# Fitting a nanobody to the surface of MazF

How do you grip a surface where small greasy side chains lie among acids and amides? Covering the carbon sheds water, but any polar group buried along the way needs a new partner. That was the problem posed by this site on a putative MazF endoribonuclease from Actinomycetes, spread across strands, loops and a helical face.

Our target: MNRGELWTVTGGVYAAKPRPAIIIQDDLFAETDSVVVIPLTTTVTDTPISRVAVPNDETTKITEPSFAMIDKITTVRRSNLGARIGRAPTALLADIERSLMVFLGLAR

Our starting nanobody: EVQLVESGGGLVQAGGSLRLSCAASGFTFSDNYMGWYRQAPGKQRVVVASIFSYGGLSYSNSVKGRFTISRDNAKNTVYLQMNSLKPEDTAVYYCAKLPGGRYLTLRDYFTYWGQGTQVTVSS

Co-folded model of the target and the binder:
């Protein structure tokens, strides 16, 4: 379970419908019981919200074009990560990181 | 301000083709992810195709192999070539500036859409 990997998230709020998520936690913190993830959605919304487009390609291996929901960053138990799906491209992961820093007020 | 102007929609018979164009202004086009969305009657707007600033491409499974997204950074224009059209492709098609890419402003964290262009595929 490494930074930038896409995994299915099960259990908790996702028990009925597992959702892809990107691991954003630094690999230096591999011993934690929970891991920080950014969930994906295929839903397009009209409201201004922090979303970063995620391609469905050979690297990510998700089935449909999706969006990383920056405003829905959360922790999940490592036991609730189901299957490894794929990986975010390096350029995309950098864009997600920048969006997260701006969203959290850390890009001063 | 971000402006996106779609053109090329119309009525076409099943099996036919259309080419959509979107002229973009008000942002650094080459640094941004671009895409096409569509909204069928009574349905939510969904992503059809995306083109990423780093060269990546993304297609909904319903259009993969039939539609091709491309961009011309010199003309600030994104295209959608739609081949082998089916009645279920009938929708309003929106050009979109997608969140992400290289950015320094708040507007880069939002999706922007054009006014849309109607595509109607008759059987």

Every structure and binding outcome here came from computation, and none was measured. Residues are numbered sequentially along each chain, without an antibody numbering scheme. Each candidate was compared with the current lead, initially the starting nanobody.

## Tyr109 to Leu

The binder's Tyr109, in the CDR3 loop, rested against the target's helical Ser99 and Val102. The model's verdict on leucine was essentially unaltered binding, so the lead stood. Leucine kept both contacts and added a backbone hydrogen bond to target Ser50, suggesting that an aliphatic side chain could cover this patch too.

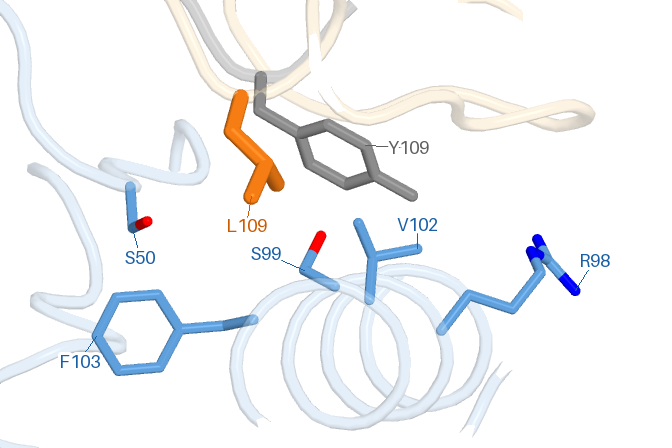
Tyr109 to Leu, with the old side chain gray, the new one orange, and target residues including Ser50, Ser99 and Val102 blue. Dashes in these pictures mark polar contacts in a single prediction; only those that persist from model to model count as bonds in the text.

## Phe110 to Leu

Next door, the binder's Phe110 lay against Pro48 in a target loop. The predicted effect of leucine was about neutral, and phenylalanine stayed. Leucine only grazed the proline. Elsewhere, binder Tyr33 and Phe52 gained packing while Gly101 lost its hydrogen bond to target Asp95, so gains may have offset losses.

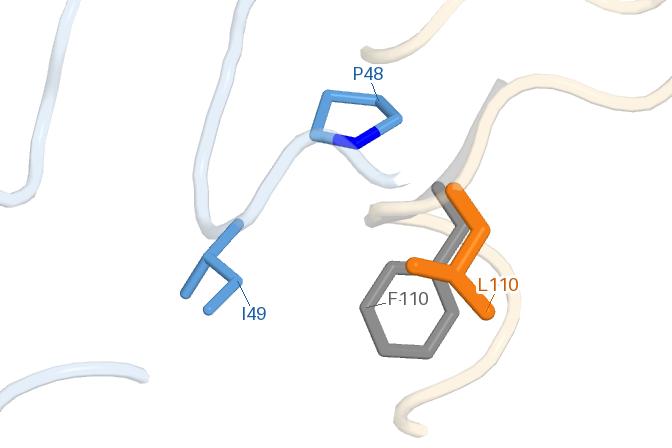
Phe110 to Leu beside target Pro48 and Ile49.

## Tyr103 to Ser

Tyr103 of CDR3 touched target Arg98 and hydrogen-bonded to the backbone of target Asp95. With serine, the complex was expected to be about as stable as before, leaving the lead unchanged. Serine hardly reached Arg98, and the bonds from binder positions 101 and 103 to Asp95 disappeared. New packing by binder Tyr33 and Tyr54 perhaps compensated.

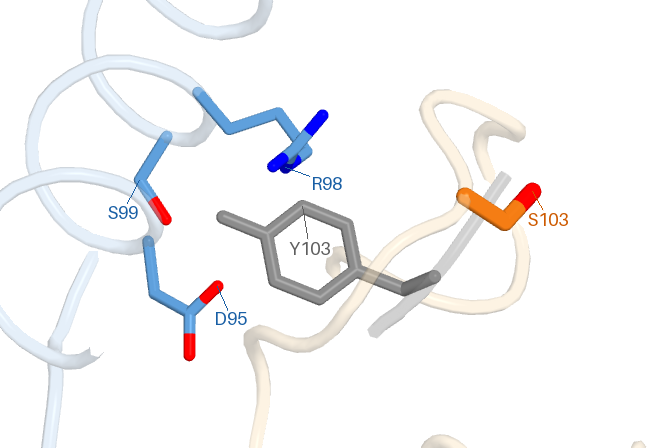
Tyr103 to Ser with target Asp95, Arg98 and Ser99.

## Tyr54 to Ile

Over in CDR2, Tyr54 leaned on the target's helical Ala91. With isoleucine in place, the binder was predicted to bind far worse, and the edit was dropped. No reliable pose emerged. Possibly a shorter, branched side chain could not replace the ring's reach and flat face.

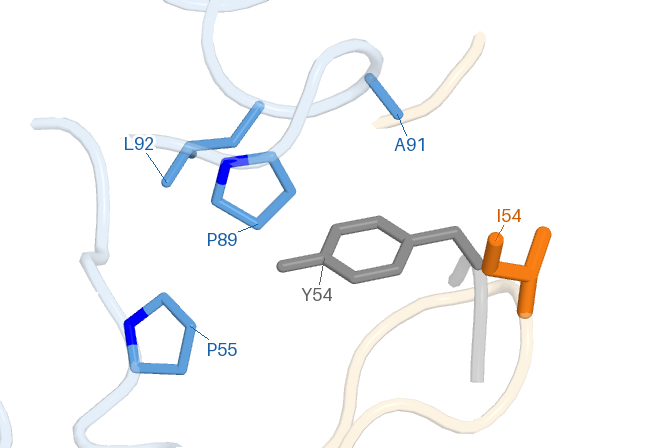
Tyr54 to Ile, laid onto the earlier design's pose, near target Pro55, Pro89, Ala91 and Leu92.

## Phe52 to Ser

Phe52, also in CDR2, covered the target's strand residue Ala53 and loop residue Pro55. Serine appeared to impair modelled binding severely and was set aside. The binder could not be placed with confidence, plausibly because a small polar group left this nonpolar patch uncovered.

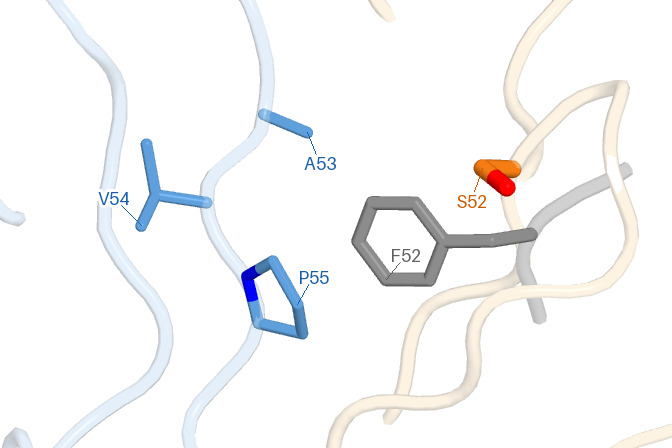
Phe52 to Ser beside target Ala53, Val54 and Pro55.

## Phe52 to Tyr

This candidate added a hydroxyl to the ring lying over target Ala53 and Pro55. Tyrosine greatly weakened predicted binding, so phenylalanine remained. Without a dependable pose, we can only infer that the hydroxyl lacked room or a polar partner. Being aromatic was apparently not enough.

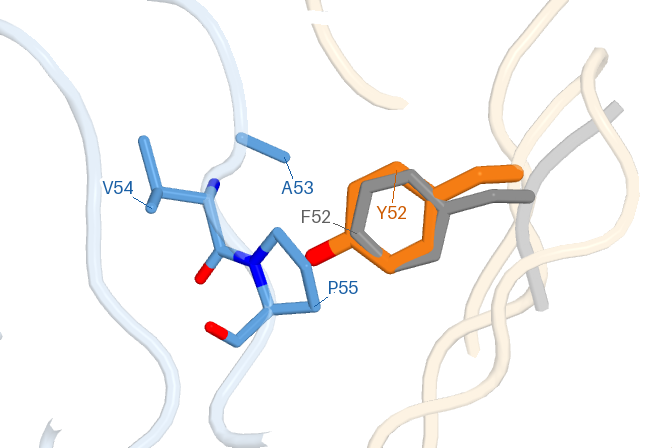
Phe52 to Tyr beside target Ala53, Val54 and Pro55.

## Tyr54 to Asp

Here aspartate replaced the CDR2 ring that touched target Ala91. The model returned badly impaired binding, and the lead stood. There was no trustworthy pose to inspect. A charge near nonpolar residues could be costly, but since isoleucine also fared poorly, losing the ring was the simpler explanation.

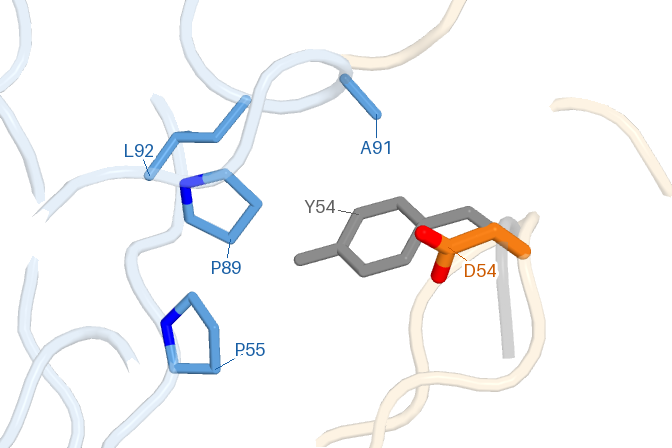
Tyr54 to Asp near target Pro55, Pro89, Ala91 and Leu92.

## Tyr33 to Arg

In CDR1, Tyr33 hydrogen-bonded to the target's helical Asp95. The computed effect of arginine was strongly unfavorable, and tyrosine stayed. Although arginine can pair with an acid, no convincing pose formed. The position may have needed a flat ring holding a neutral donor at the proper distance.

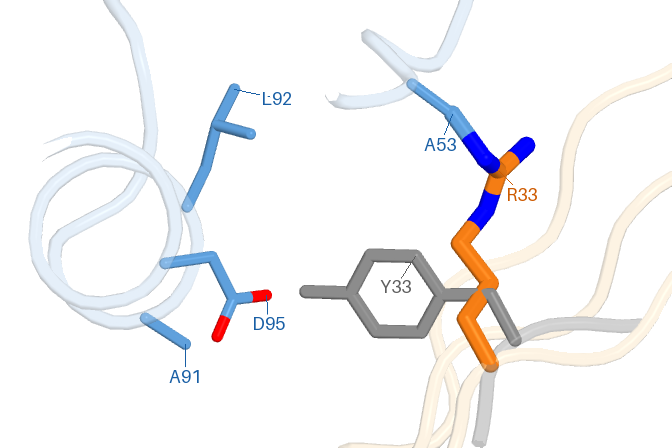
Tyr33 to Arg with target Ala53, Ala91, Leu92 and Asp95.

## Leu104 to Ser

Leu104 of CDR3 made no persistent contact with the target. Given serine there, the complex was expected to be more stable, and this candidate became the current lead. Serine made no lasting contact either, so the contacts did not explain the gain. An effect on the loop's shape or solvation was possible.

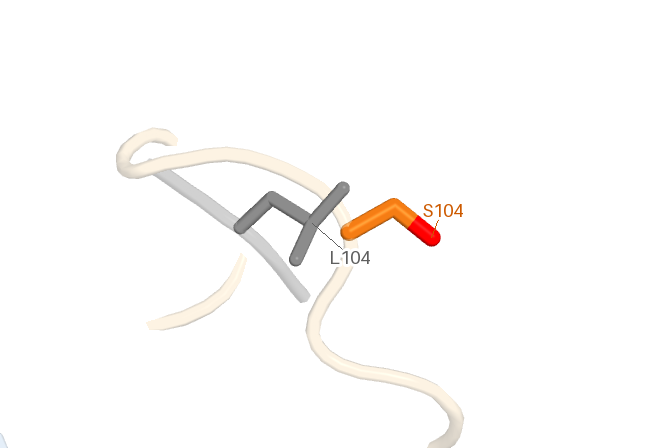
Leu104 to Ser, with no target residue near enough to draw.

## Ser53 to Tyr

The binder's Ser53 sat between Phe52 and Tyr54 without consistently touching the target. With tyrosine in place, the modelled binder plausibly bound better, and the edit joined Ser104 in the lead. The new side chain lay against target Asp95 and hydrogen-bonded to it, while binder Gly101 lost its bond to that acid. Binder Tyr33 and Leu98 also gained contact with target Ala53, and binder Phe52 with target Val54. Tyrosine probably spanned a gap that serine could not.

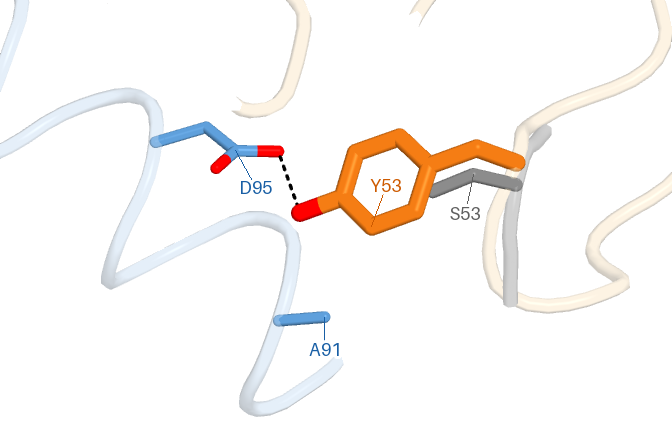
Ser53 to Tyr near target Ala91 and Asp95.

## Ser58 to Met

Ser58 of CDR2 touched target Pro55 and hydrogen-bonded to both the backbone and side chain of target Asn56. Methionine appeared to damage predicted binding heavily and was discarded. No reliable pose remained. The longer side chain lacked serine's hydroxyl and may also have crowded the target loop.

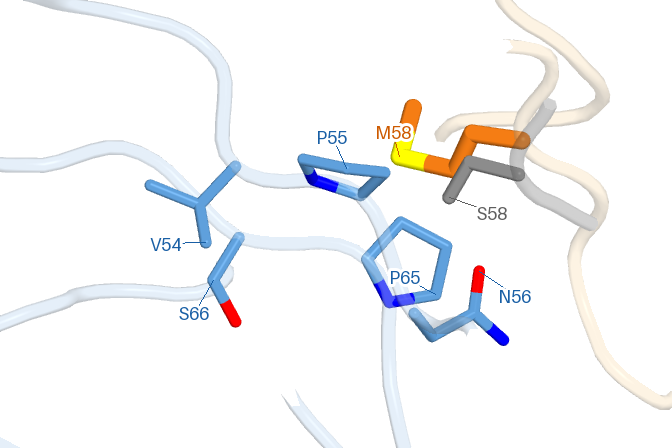
Ser58 to Met among target Val54, Pro55, Asn56, Pro65 and Ser66.

## Phe52 to Leu

In the current lead, Phe52 spanned target Ala53, Val54 and Pro55. Leucine sharply weakened computed binding and was not kept. It reached only Pro55, and other binder residues lost packing against target Ala53, Phe67 and Leu92, although binder Trp113 gained a hydrogen bond to target Asp46. Together with serine and tyrosine, this suggested a need for phenylalanine's particular shape and nonpolar edge.

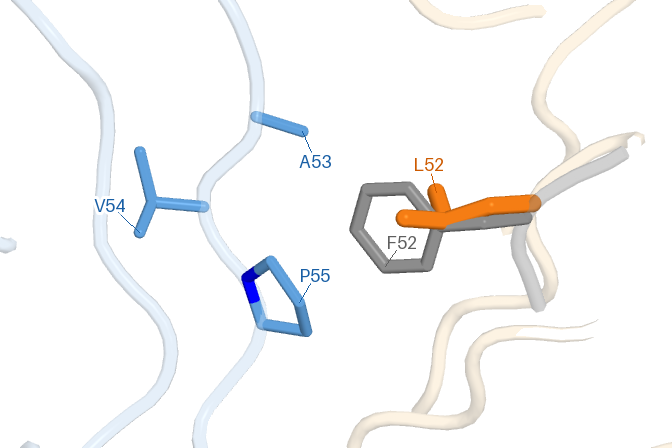
Phe52 to Leu beside target Ala53, Val54 and Pro55.

## Thr111 to Ile

Thr111, in CDR3, had no regular partner on the target. For isoleucine, the model reported much poorer binding, so threonine stayed. Isoleucine brushed target Val44, Thr45 and Asp46, while binder Tyr37 and Val47 lost target Phe67 and binder Tyr54 lost target Leu92. Such scattered losses hinted that the whole binder had shifted.

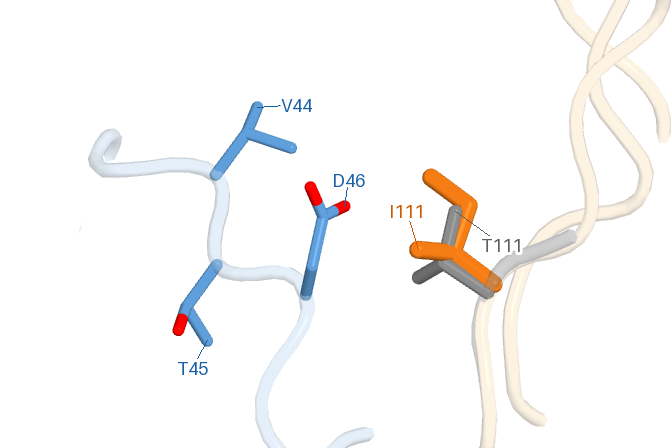
Thr111 to Ile near target Val44, Thr45 and Asp46.

## Gly100 to Arg

Gly100 of CDR3 only skimmed the target's strand residues Arg51 and Val52. Arginine's predicted effect was unfavorable, and glycine remained. Arginine formed a salt bridge with target Asp95, but binder Pro99 lost its backbone hydrogen bond to target Ala53, and binder Leu98 and Phe52 lost packing on that strand. The new charge pair seemingly cost the loop its close fit.

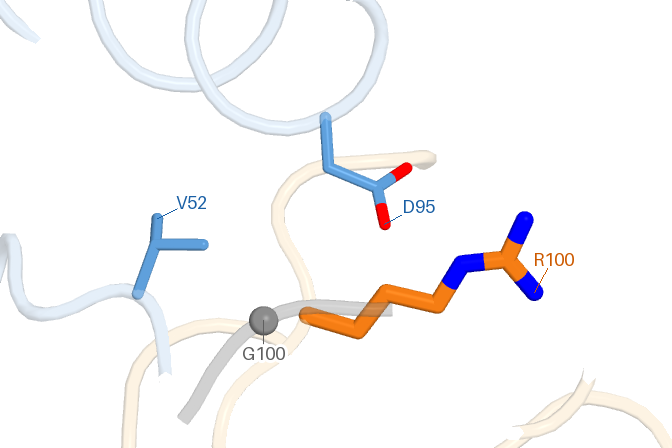
Gly100 to Arg with target Val52 and Asp95.

## Gly56 to Ser

Gly56 of CDR2 had no sustained target contact. Once the binder acquired serine, the complex was predicted to be more stable, making this the current lead. Serine nestled against target Pro55 and hydrogen-bonded to target Asp57. These additions presumably outweighed the lost contact between binder Phe52 and target Val54.

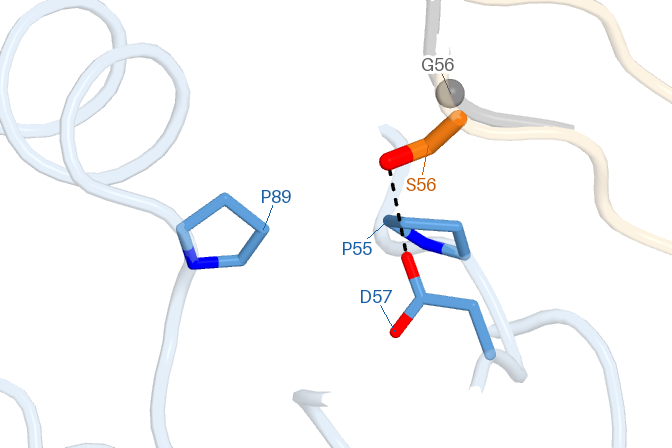
Gly56 to Ser near target Pro55, Asp57 and Pro89.

## Tyr109 to Leu, alongside Tyr53, Ser56 and Ser104

The binder's Tyr109 still rested on target Ser99 and Val102. With leucine in this background, the modelled binder plausibly bound about the same, so tyrosine stayed. Leucine touched target Ser50 and Val102, while binder Ser104 hydrogen-bonded to target Ser99 and binder Leu106 met target Val102. CDR3 seemed to have comparable ways of covering this helix.

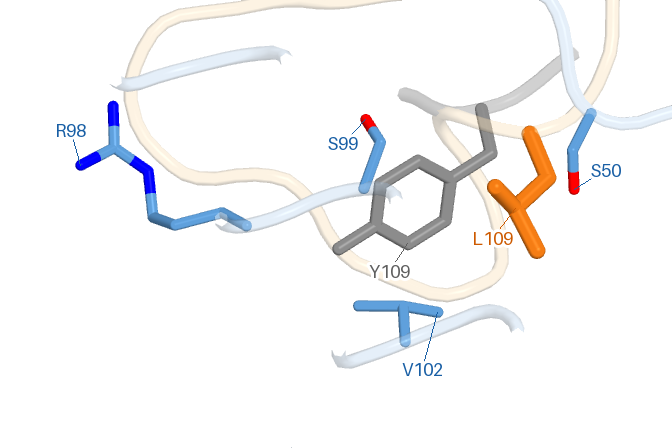
Tyr109 to Leu with target Ser50, Arg98, Ser99 and Val102.

## The resulting design and what this target wants

The best design combined Leu104 to Ser, Ser53 to Tyr and Gly56 to Ser. It ranked far above the start in predicted binding, with a confidently modelled interface.

Its sequence: EVQLVESGGGLVQAGGSLRLSCAASGFTFSDNYMGWYRQAPGKQRVVVASIFYYGSLSYSNSVKGRFTISRDNAKNTVYLQMNSLKPEDTAVYYCAKLPGGRYSTLRDYFTYWGQGTQVTVSS

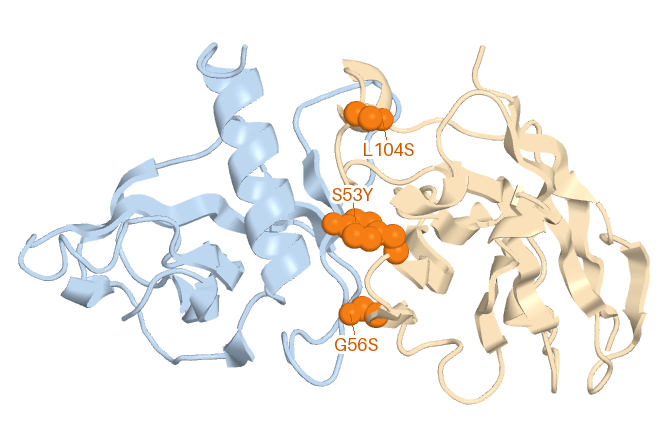
The whole final complex, with the target pale blue, the binder pale orange and the side chains that differ from the start as orange spheres.

So what did the predictions favor? Much of the interface rested on CDR2, with phenylalanine at binder position 52 over target Ala53 and Pro55, and tyrosine at 54 against target Pro89, Ala91 and Leu92. Target Asp95 was best served by tyrosines at binder positions 33 and 53. Small hydroxyl side chains at binder positions 56 and 58 suited target Asp57 and Asn56.

The framework contributed too, though no edit tested it: binder Tyr37, Val47 and Trp113 covered target Val44, Pro65 and Phe67, and binder Asn61 bonded to target Thr63 and Glu64. In CDR3, the predictions favored serine over leucine at 104 and Pro99 lying close to the target strand, while tolerating the individual edits tried at 103, 109 and 110.

They argued against replacing the binder's rings at 52 and 54, adding greasy bulk at 58 or 111, and offering target Asp95 an arginine from 33 or 100. In these models, the site preferred closely fitted rings bordered by neutral hydrogen-bond donors.